The target was a bacterial PemK/MazF family toxin from a type II toxin-antitoxin system, with this sequence: MRRGTVVLTPFPFTDFSGAKVRPAVVVFRSDRPGDDVILAFVSSVVPPRPLPTDLVVDPSHPHFRETGLKVPSIVKCDKLGTVQRRIILGELGQLSATLLRELDQRLRHALNL

The starting binder was a nanobody of 123 residues: QVQLVESGGGLVQAGGSLRLSCAASESLDSAIFVGWFRQAPGPEREFVATINNSNGSTYYRNSVKGRFTISRDNAKNTVYLQMNNMKPEDTAVYYCAAFFQDEEDPLEYEMYWGQGTQVTVSS

Residues are numbered sequentially along each chain, not by an antibody scheme. All structures and changes in binding described here were computed, not measured.

The site centred on a hydrophobic patch formed by the toxin's L8, V21, L89 and L92, covered by the nanobody's F33, F37, F47, F99 and Y109. On one side, CDR2 lay against the target loop from I88 to E91. On the other, CDR3 made backbone hydrogen bonds to the target's A19 and V21, paired its acidic residues with K20 and R22, and reached a patch around P23 and V71. The starting design served as the first lead.

The first variant was F33A+M111F. In CDR1, F33 had rested on the target's L8, G90 and L92, while M111 in CDR3 had lain along target residues A19 to V21. Predicted binding was much weaker, and no reliable complex emerged. Replacing a phenyl ring with a methyl group probably left a gap over the hydrophobic patch, although the two substitutions could not be judged separately.

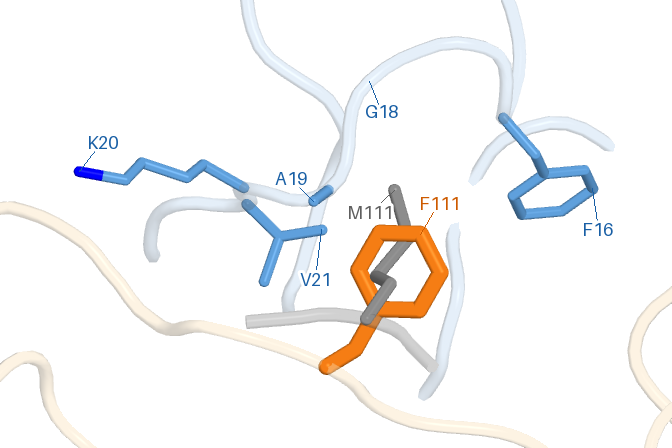
M111F near the target's F16 and G18 to V21, with the old side chain gray, the new one orange and target residues blue. In every panel, a dashed line is a polar contact in that particular model; the text counts only contacts that most of the models share.

Y59W+M111I combined a change at 111 with one in CDR2, where Y59 had touched the target's M1 and I88 to E91. Predicted affinity rose sharply, and this variant became the current lead. W59 kept the tyrosine's contacts, reached the target's R85 and formed a hydrogen bond to the backbone of I88. The nearby framework residues Y60 and N62 also bonded to R85. I111 kept its backbone bond to the target's A19 but no longer touched K20 or V21, and the binder's E110 lost its salt bridge to K20. Since the new contacts clustered around W59, the broad indole and its NH donor seemed the likelier source of the gain.

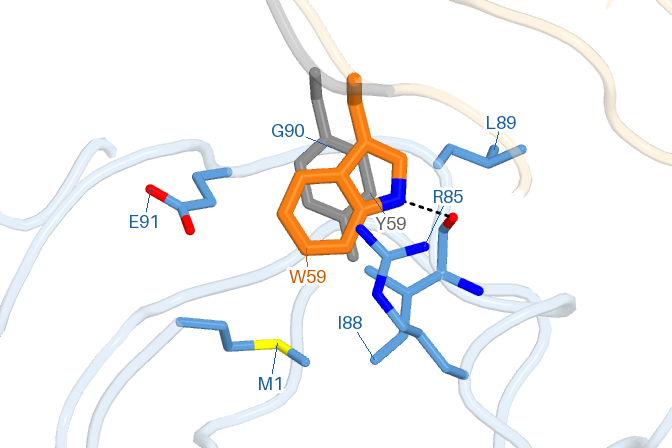
Y59W beside the target's M1, R85 and I88 to E91.

In T50I+L107V, the CDR2 threonine had been hydrogen-bonded to the backbone of the target's L89, and the CDR3 leucine had nestled among the target's P23, V42, S43, S44 and V71. The predicted effect was strongly negative, with no dependable binding pose. Isoleucine lacks the threonine hydroxyl and valine has less reach than leucine, so either change could have loosened the fit.

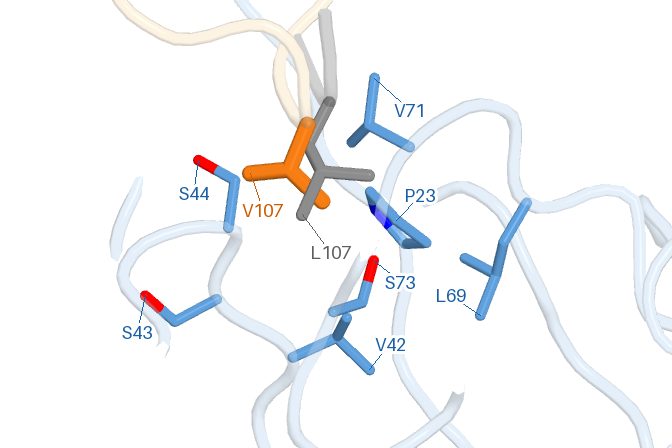
L107V among the target's P23, V42, S43, S44 and V71.

L107Y+E110Y placed tyrosines at that same leucine and at a glutamate lying against the target's K20. Predicted affinity fell steeply, and the nanobody could not be placed with confidence. A rigid ring may have fitted poorly in the leucine's niche, while E110Y removed a negative charge beside a basic part of the target.

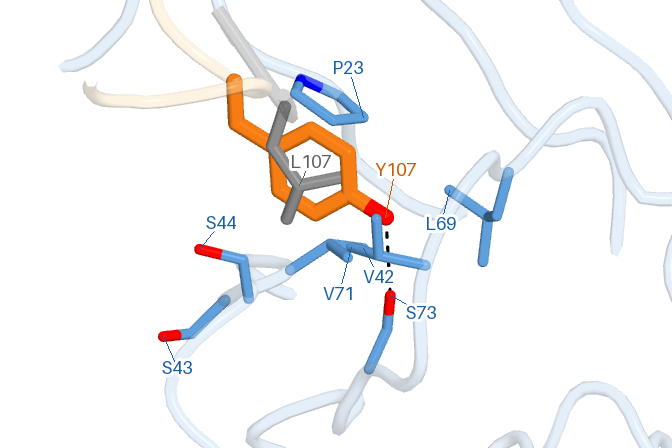
L107Y with the target's P23, V42 to S44 and V71.

P106L+I111F altered a proline that touched the target's V71 and the isoleucine next to its A19. Predicted binding was weaker than for the current lead. L106 still met V71, and F111 spread over target residues G18 to V21 with the backbone bond intact. The contacts therefore did not explain the decline, though losing proline may have made CDR3 more flexible. A wider footprint was no guarantee of a better design.

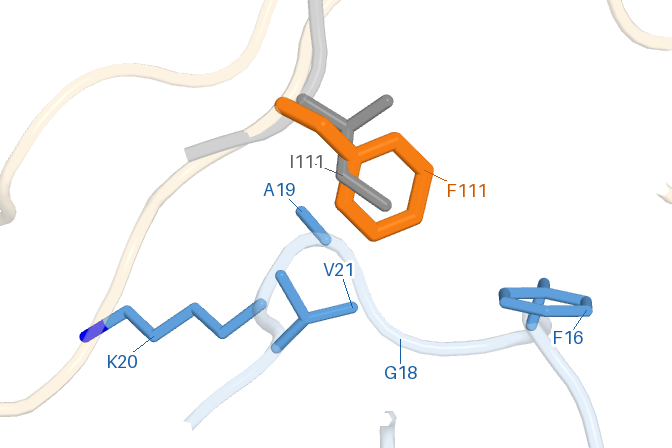
I111F alongside the target's F16 and G18 to V21.

T50Y+L107A again replaced the threonine bonded to the target's L89 and the leucine beside its P23 and V71. The result was a large fall in predicted affinity and no credible complex. Tyrosine was probably too long to reproduce the threonine's close backbone contact, and alanine too small to fill the space left by leucine.

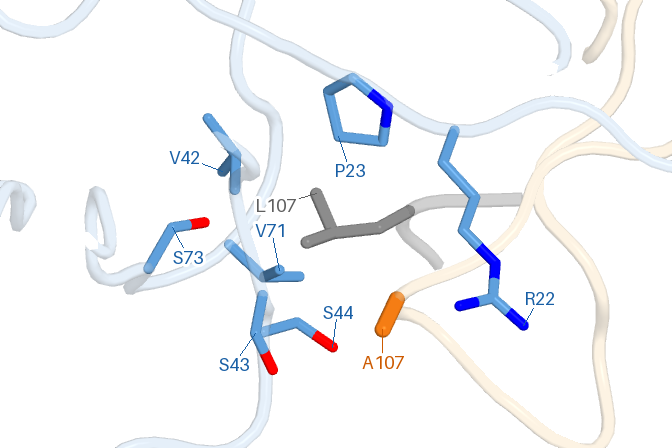
L107A facing the target's R22, P23, V42 to S44 and V71.

F33G+Y109F changed two aromatic residues that both touched the target's L8. Y109 also made a backbone hydrogen bond with the target's V21. Predicted binding was far weaker, and the pose was uncertain. Position 109 lost only a hydroxyl, whereas position 33 lost its whole side chain, which made the glycine the more plausible cause.

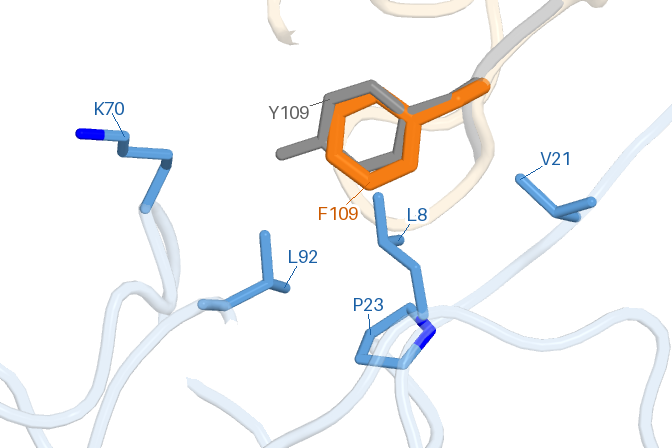
Y109F near the target's L8, V21, P23, K70 and L92.

F33G+L107F took the ring away from the target's L8, G90 and L92 and introduced one where leucine had met P23 and V71. The predicted effect was heavily negative, again without a trustworthy pose. Extra hydrophobic bulk in CDR3 was unlikely to make up for a cavity elsewhere, and may have caused crowding of its own.

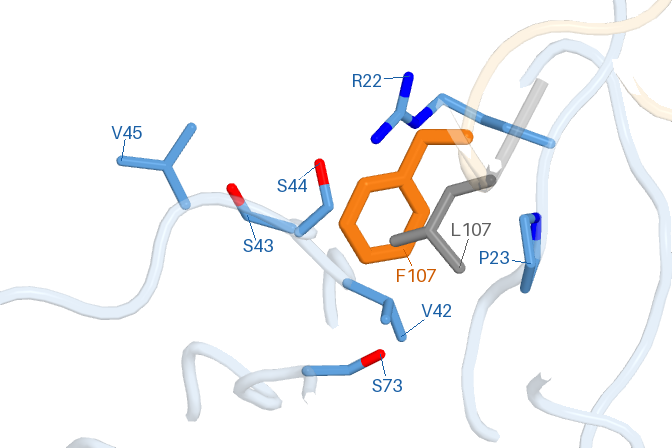
L107F, with the variant superimposed on the earlier design's pose, near the target's R22, P23, V42 to V45 and S73.

F33Y+Y109L returned to the aromatic pair over the target's L8, adding a hydroxyl to one and making the other aliphatic. Predicted affinity dropped a long way, and no convincing complex formed. The hydroxyl may have been hard to accommodate on a nonpolar surface, or leucine may have covered L8 less well than a ring.

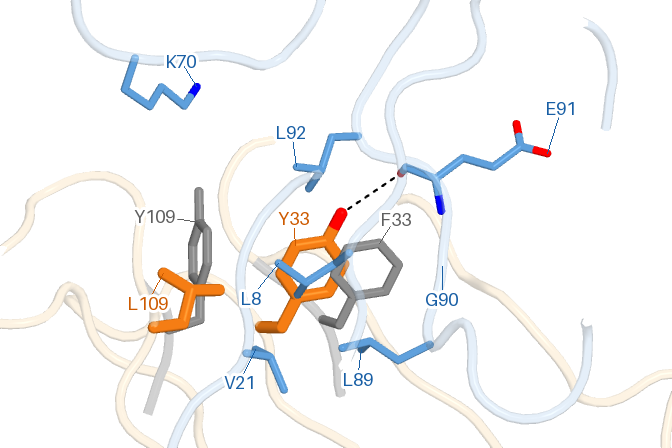
F33Y and Y109L with the target's L8, V21 and L89 to L92.

W59Y+Y109F restored the original tyrosine in place of the tryptophan that spanned the target's M1, R85 and I88 to E91, and removed the hydroxyl from the ring on L8. Predicted binding became much weaker, with no well-defined pose. Giving up the indole's contacts could have contributed. It did not fully explain the result, however, because the starting design had docked with Y59.

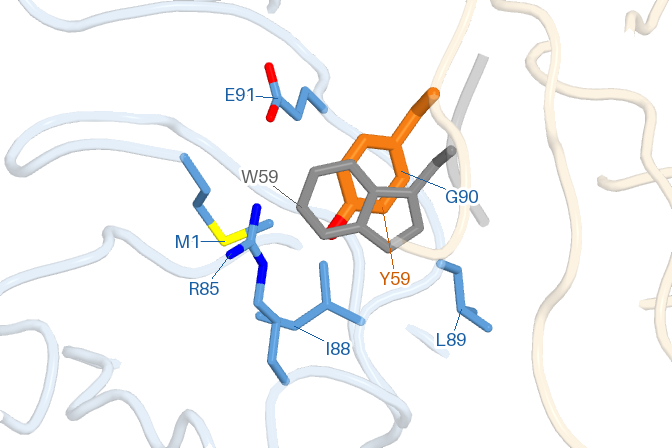
W59Y against the target's M1, R85 and I88 to E91.

L107R+I111E put charges at two hydrophobic CDR3 positions, one by the target's P23 and V71 and the other by its A19. The predicted effect was severely negative, and the binding mode was unresolved. Burying a charge costs hydration energy, and an arginine at 107 might also have been repelled by the target's R22.

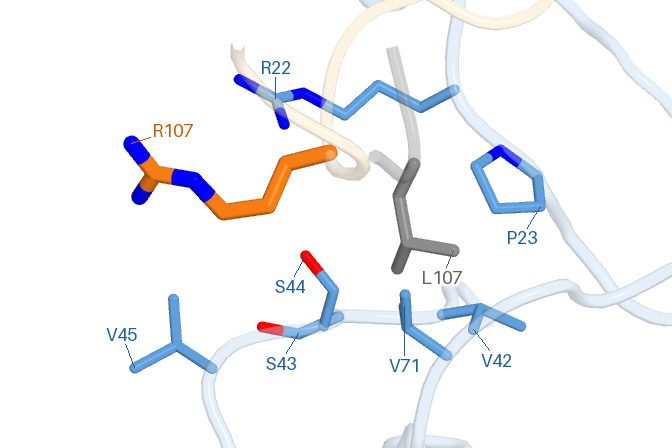
L107R near the target's R22, P23, V42 to V45 and V71.

F33L+W59E replaced the phenylalanine on the target's L8, G90 and L92, together with the tryptophan bonded to the backbone of I88. Predicted affinity was greatly reduced, and no reliable pose was found. Leucine preserved hydrophobicity but not the flat shape of the ring. Glutamate, despite the target's R85 nearby, offered neither the indole's surface nor its hydrogen bond donor and may have been repelled by the target's E91.

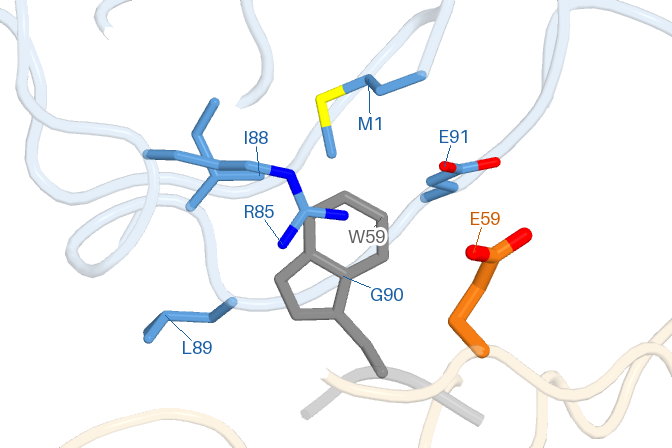
W59E beside the target's M1, R85 and I88 to E91.

L28I+S54D changed a CDR1 leucine and a CDR2 serine, neither of which had made lasting contact with the toxin. Predicted binding was stronger, and both substitutions passed into the current lead. I28 remained out of contact, while D54 formed a salt bridge with the target's K70. This added charge pair, which displaced no existing contact, was the most likely reason, although an indirect effect of I28 could not be excluded.

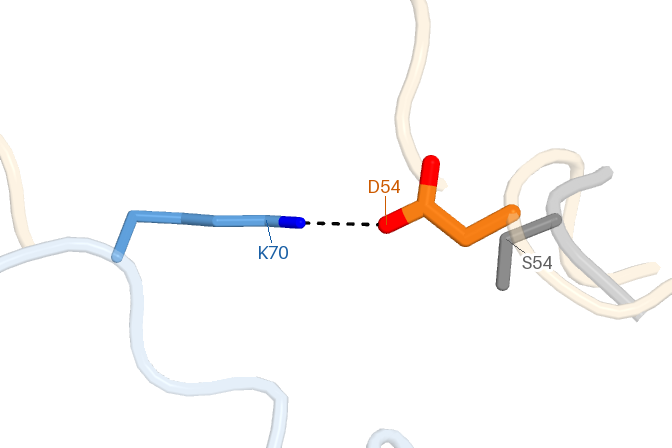
S54D and the target's K70.

L107S+Y109R made polar replacements for the leucine by the target's P23 and V71 and the tyrosine on its L8. Predicted affinity fell sharply. S107 only grazed the target's K20, and R109 had no stable contact, so even the backbone bond to V21 was gone. The binder's D105 lost its salt bridge to R22, and Y60 and N62 lost contacts with R85. Such widespread losses suggested that this hydrophobic pair helped to position the whole nanobody.

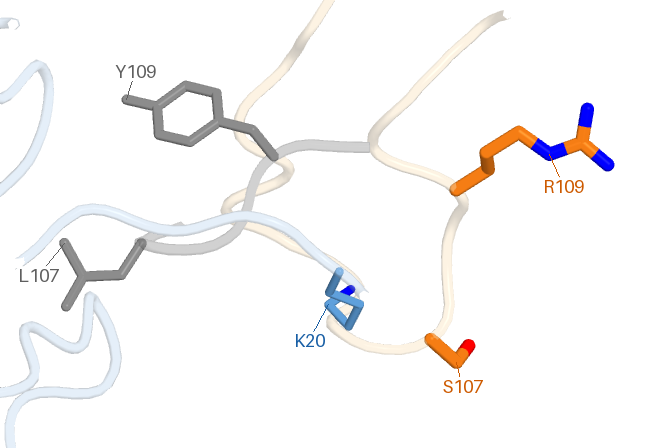
L107S and Y109R near the target's K20, with the old binder superimposed on the new pose.

I32T+T50L altered a CDR1 isoleucine that leaned on the target's L92 and the threonine bonded to the backbone of L89. The predicted effect was large and negative. T32 merely brushed the target's K70, and L50 scarcely reached L89. The binder's F33 also came away from L89 and G90, and N52 lost its hydrogen bond to the backbone of E91. Losing a hydrophobic contact and a well-placed hydroxyl together appeared to loosen the hold on this target loop.

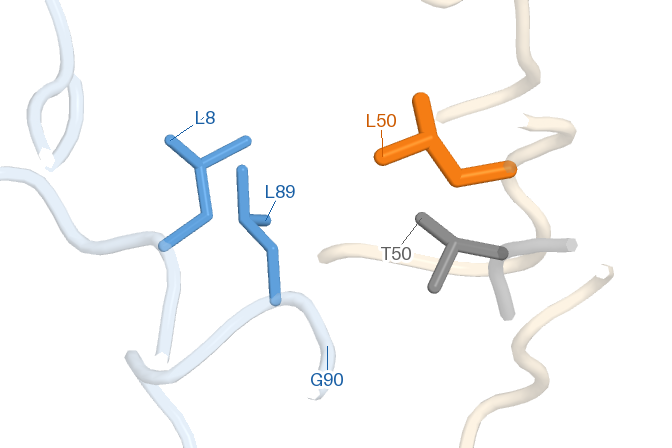
T50L with the target's L8, L89 and G90.

D102T+Y109F removed an aspartate salt-bridged to the target's K20, along with the hydroxyl of the tyrosine on L8. Predicted affinity rose, and this variant became the current lead. T102 made no persistent contact, whereas F109 kept both the packing on the target's L8 and the backbone bond to V21. The binder's F99 now touched L8 as well, though L107 lost contact with V42 and E108 with R22. Closer hydrophobic packing may have outweighed the lost salt bridges, but neither substitution could be credited alone. Y109F had also appeared in two much poorer variants, so its effect seemed to depend on the accompanying change.

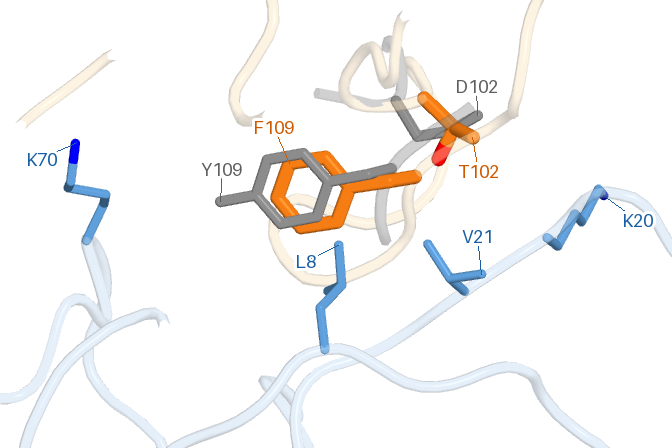
Y109F and D102T near the target's L8, K20, V21 and K70.

F33M+N52R changed the ring that now covered the target's L8, L89, G90 and L92, and the asparagine bonded to the backbone of E91. Predicted binding was far weaker than for the current lead. M33 touched only L8, while R52 lay against the target's L92 and bonded to its backbone instead. The binder's F99 left L8, and Y60 and N62 lost contacts with R85. A flexible methionine apparently could not cover the patch as the ring had, and the long arginine may have shifted CDR2.

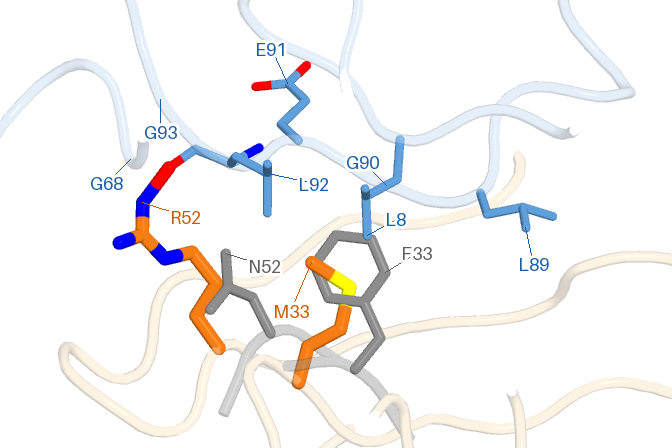
F33M and N52R with the target's L8 and L89 to G93.

E108W+F109W installed tryptophans in place of a glutamate paired with the target's K20 and the phenylalanine on its L8. Predicted affinity declined steeply. W108 lay against the target's K20 and R22, W109 touched L8 and V21 while keeping the backbone bond, and L107 regained V42. However, the salt bridge from position 108 was gone, as was that between the binder's D105 and R22. Added nonpolar contact was probably a poor exchange for charge pairing on this basic stretch.

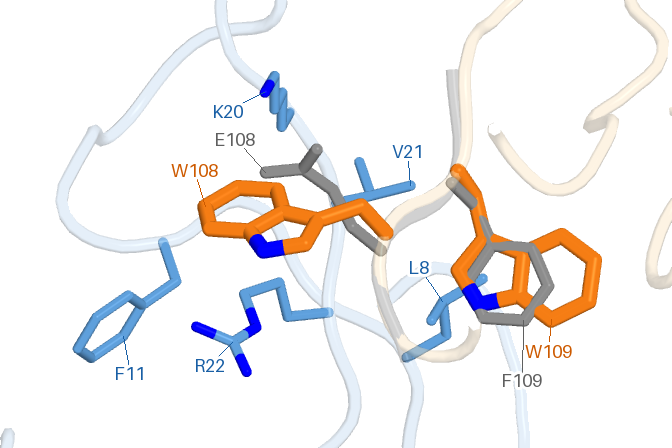
F109W and E108W beside the target's L8, F11, K20, V21 and R22.

W59F+L107M replaced the tryptophan bonded to the target's I88 and the leucine touching its P23, S43, S44 and V71. The predicted effect was strongly negative. F59 touched the same target residues as tryptophan but could not donate the hydrogen bond. M107 gained R22 and V42 and lost V71, and the binder's F109 reached P23. In the central patch, the binder's I32, F33 and F99 lost contact with L92, L89 and L8, respectively. Even these conservative changes thus seemed to disturb how the nanobody sat.

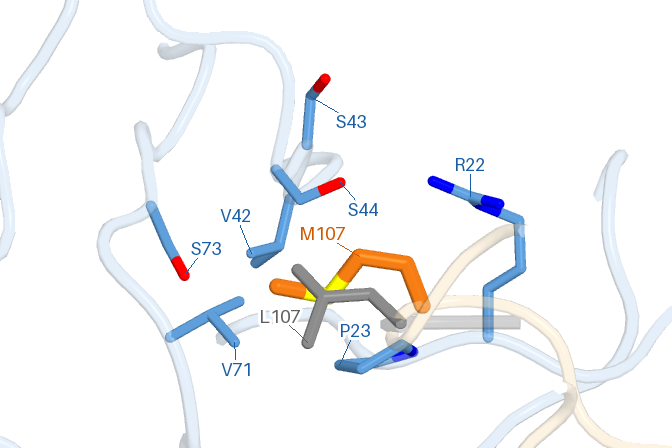
L107M among the target's R22, P23, V42 to S44 and V71.

The best design overall carried L28I+S54D+Y59W+D102T+Y109F+M111I. Its interface was modelled with confidence, and its predicted binding was much stronger than that of the starting nanobody. Its sequence was: QVQLVESGGGLVQAGGSLRLSCAASESIDSAIFVGWFRQAPGPEREFVATINNDNGSTWYRNSVKGRFTISRDNAKNTVYLQMNNMKPEDTAVYYCAAFFQTEEDPLEFEIYWGQGTQVTVSS

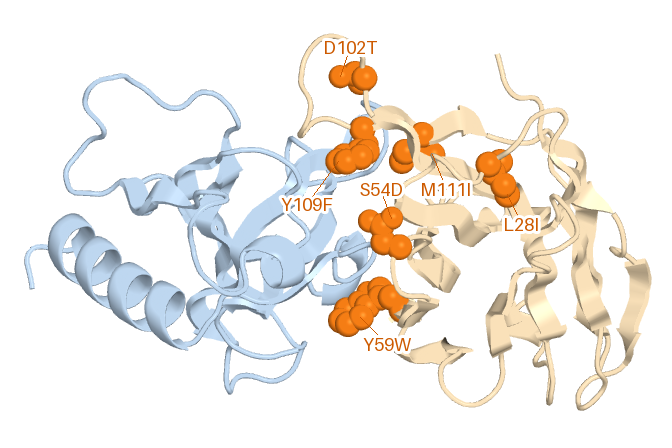
The final complex, with the target pale blue, the binder pale orange and side chains that differ from the start shown as orange spheres.

The predictions favored a binder that covered the target's L8, V21, L89 and L92 with closely fitting hydrophobic groups: phenylalanines at 33, 99 and 109, supported by I32, F37 and F47. They also favored leucine at 107, against the target's P23 and V71. Every variant that changed F33 or L107 fared much worse, whatever the size of the replacement, although each carried a second substitution.

Along the target's I88 to E91 loop, the preferred side chains could bond to the backbone: a small hydroxyl at 50, asparagine at 52 and tryptophan at 59, with Y60 and N62 engaging the target's R85. In CDR3, the best design kept backbone bonds from 109 and 111 to the target's V21 and A19, with isoleucine at 111 and proline at 106. Acidic residues suited the basic rim, with D54 facing the target's K70, D105 facing R22 and E108 facing K20, while the charge at 102 appeared dispensable. The changes to avoid, on these predictions, were cavities or charges at the hydrophobic contacts, loss of the CDR2 hydrogen bond donors, and extra bulk in place of well-positioned salt bridges.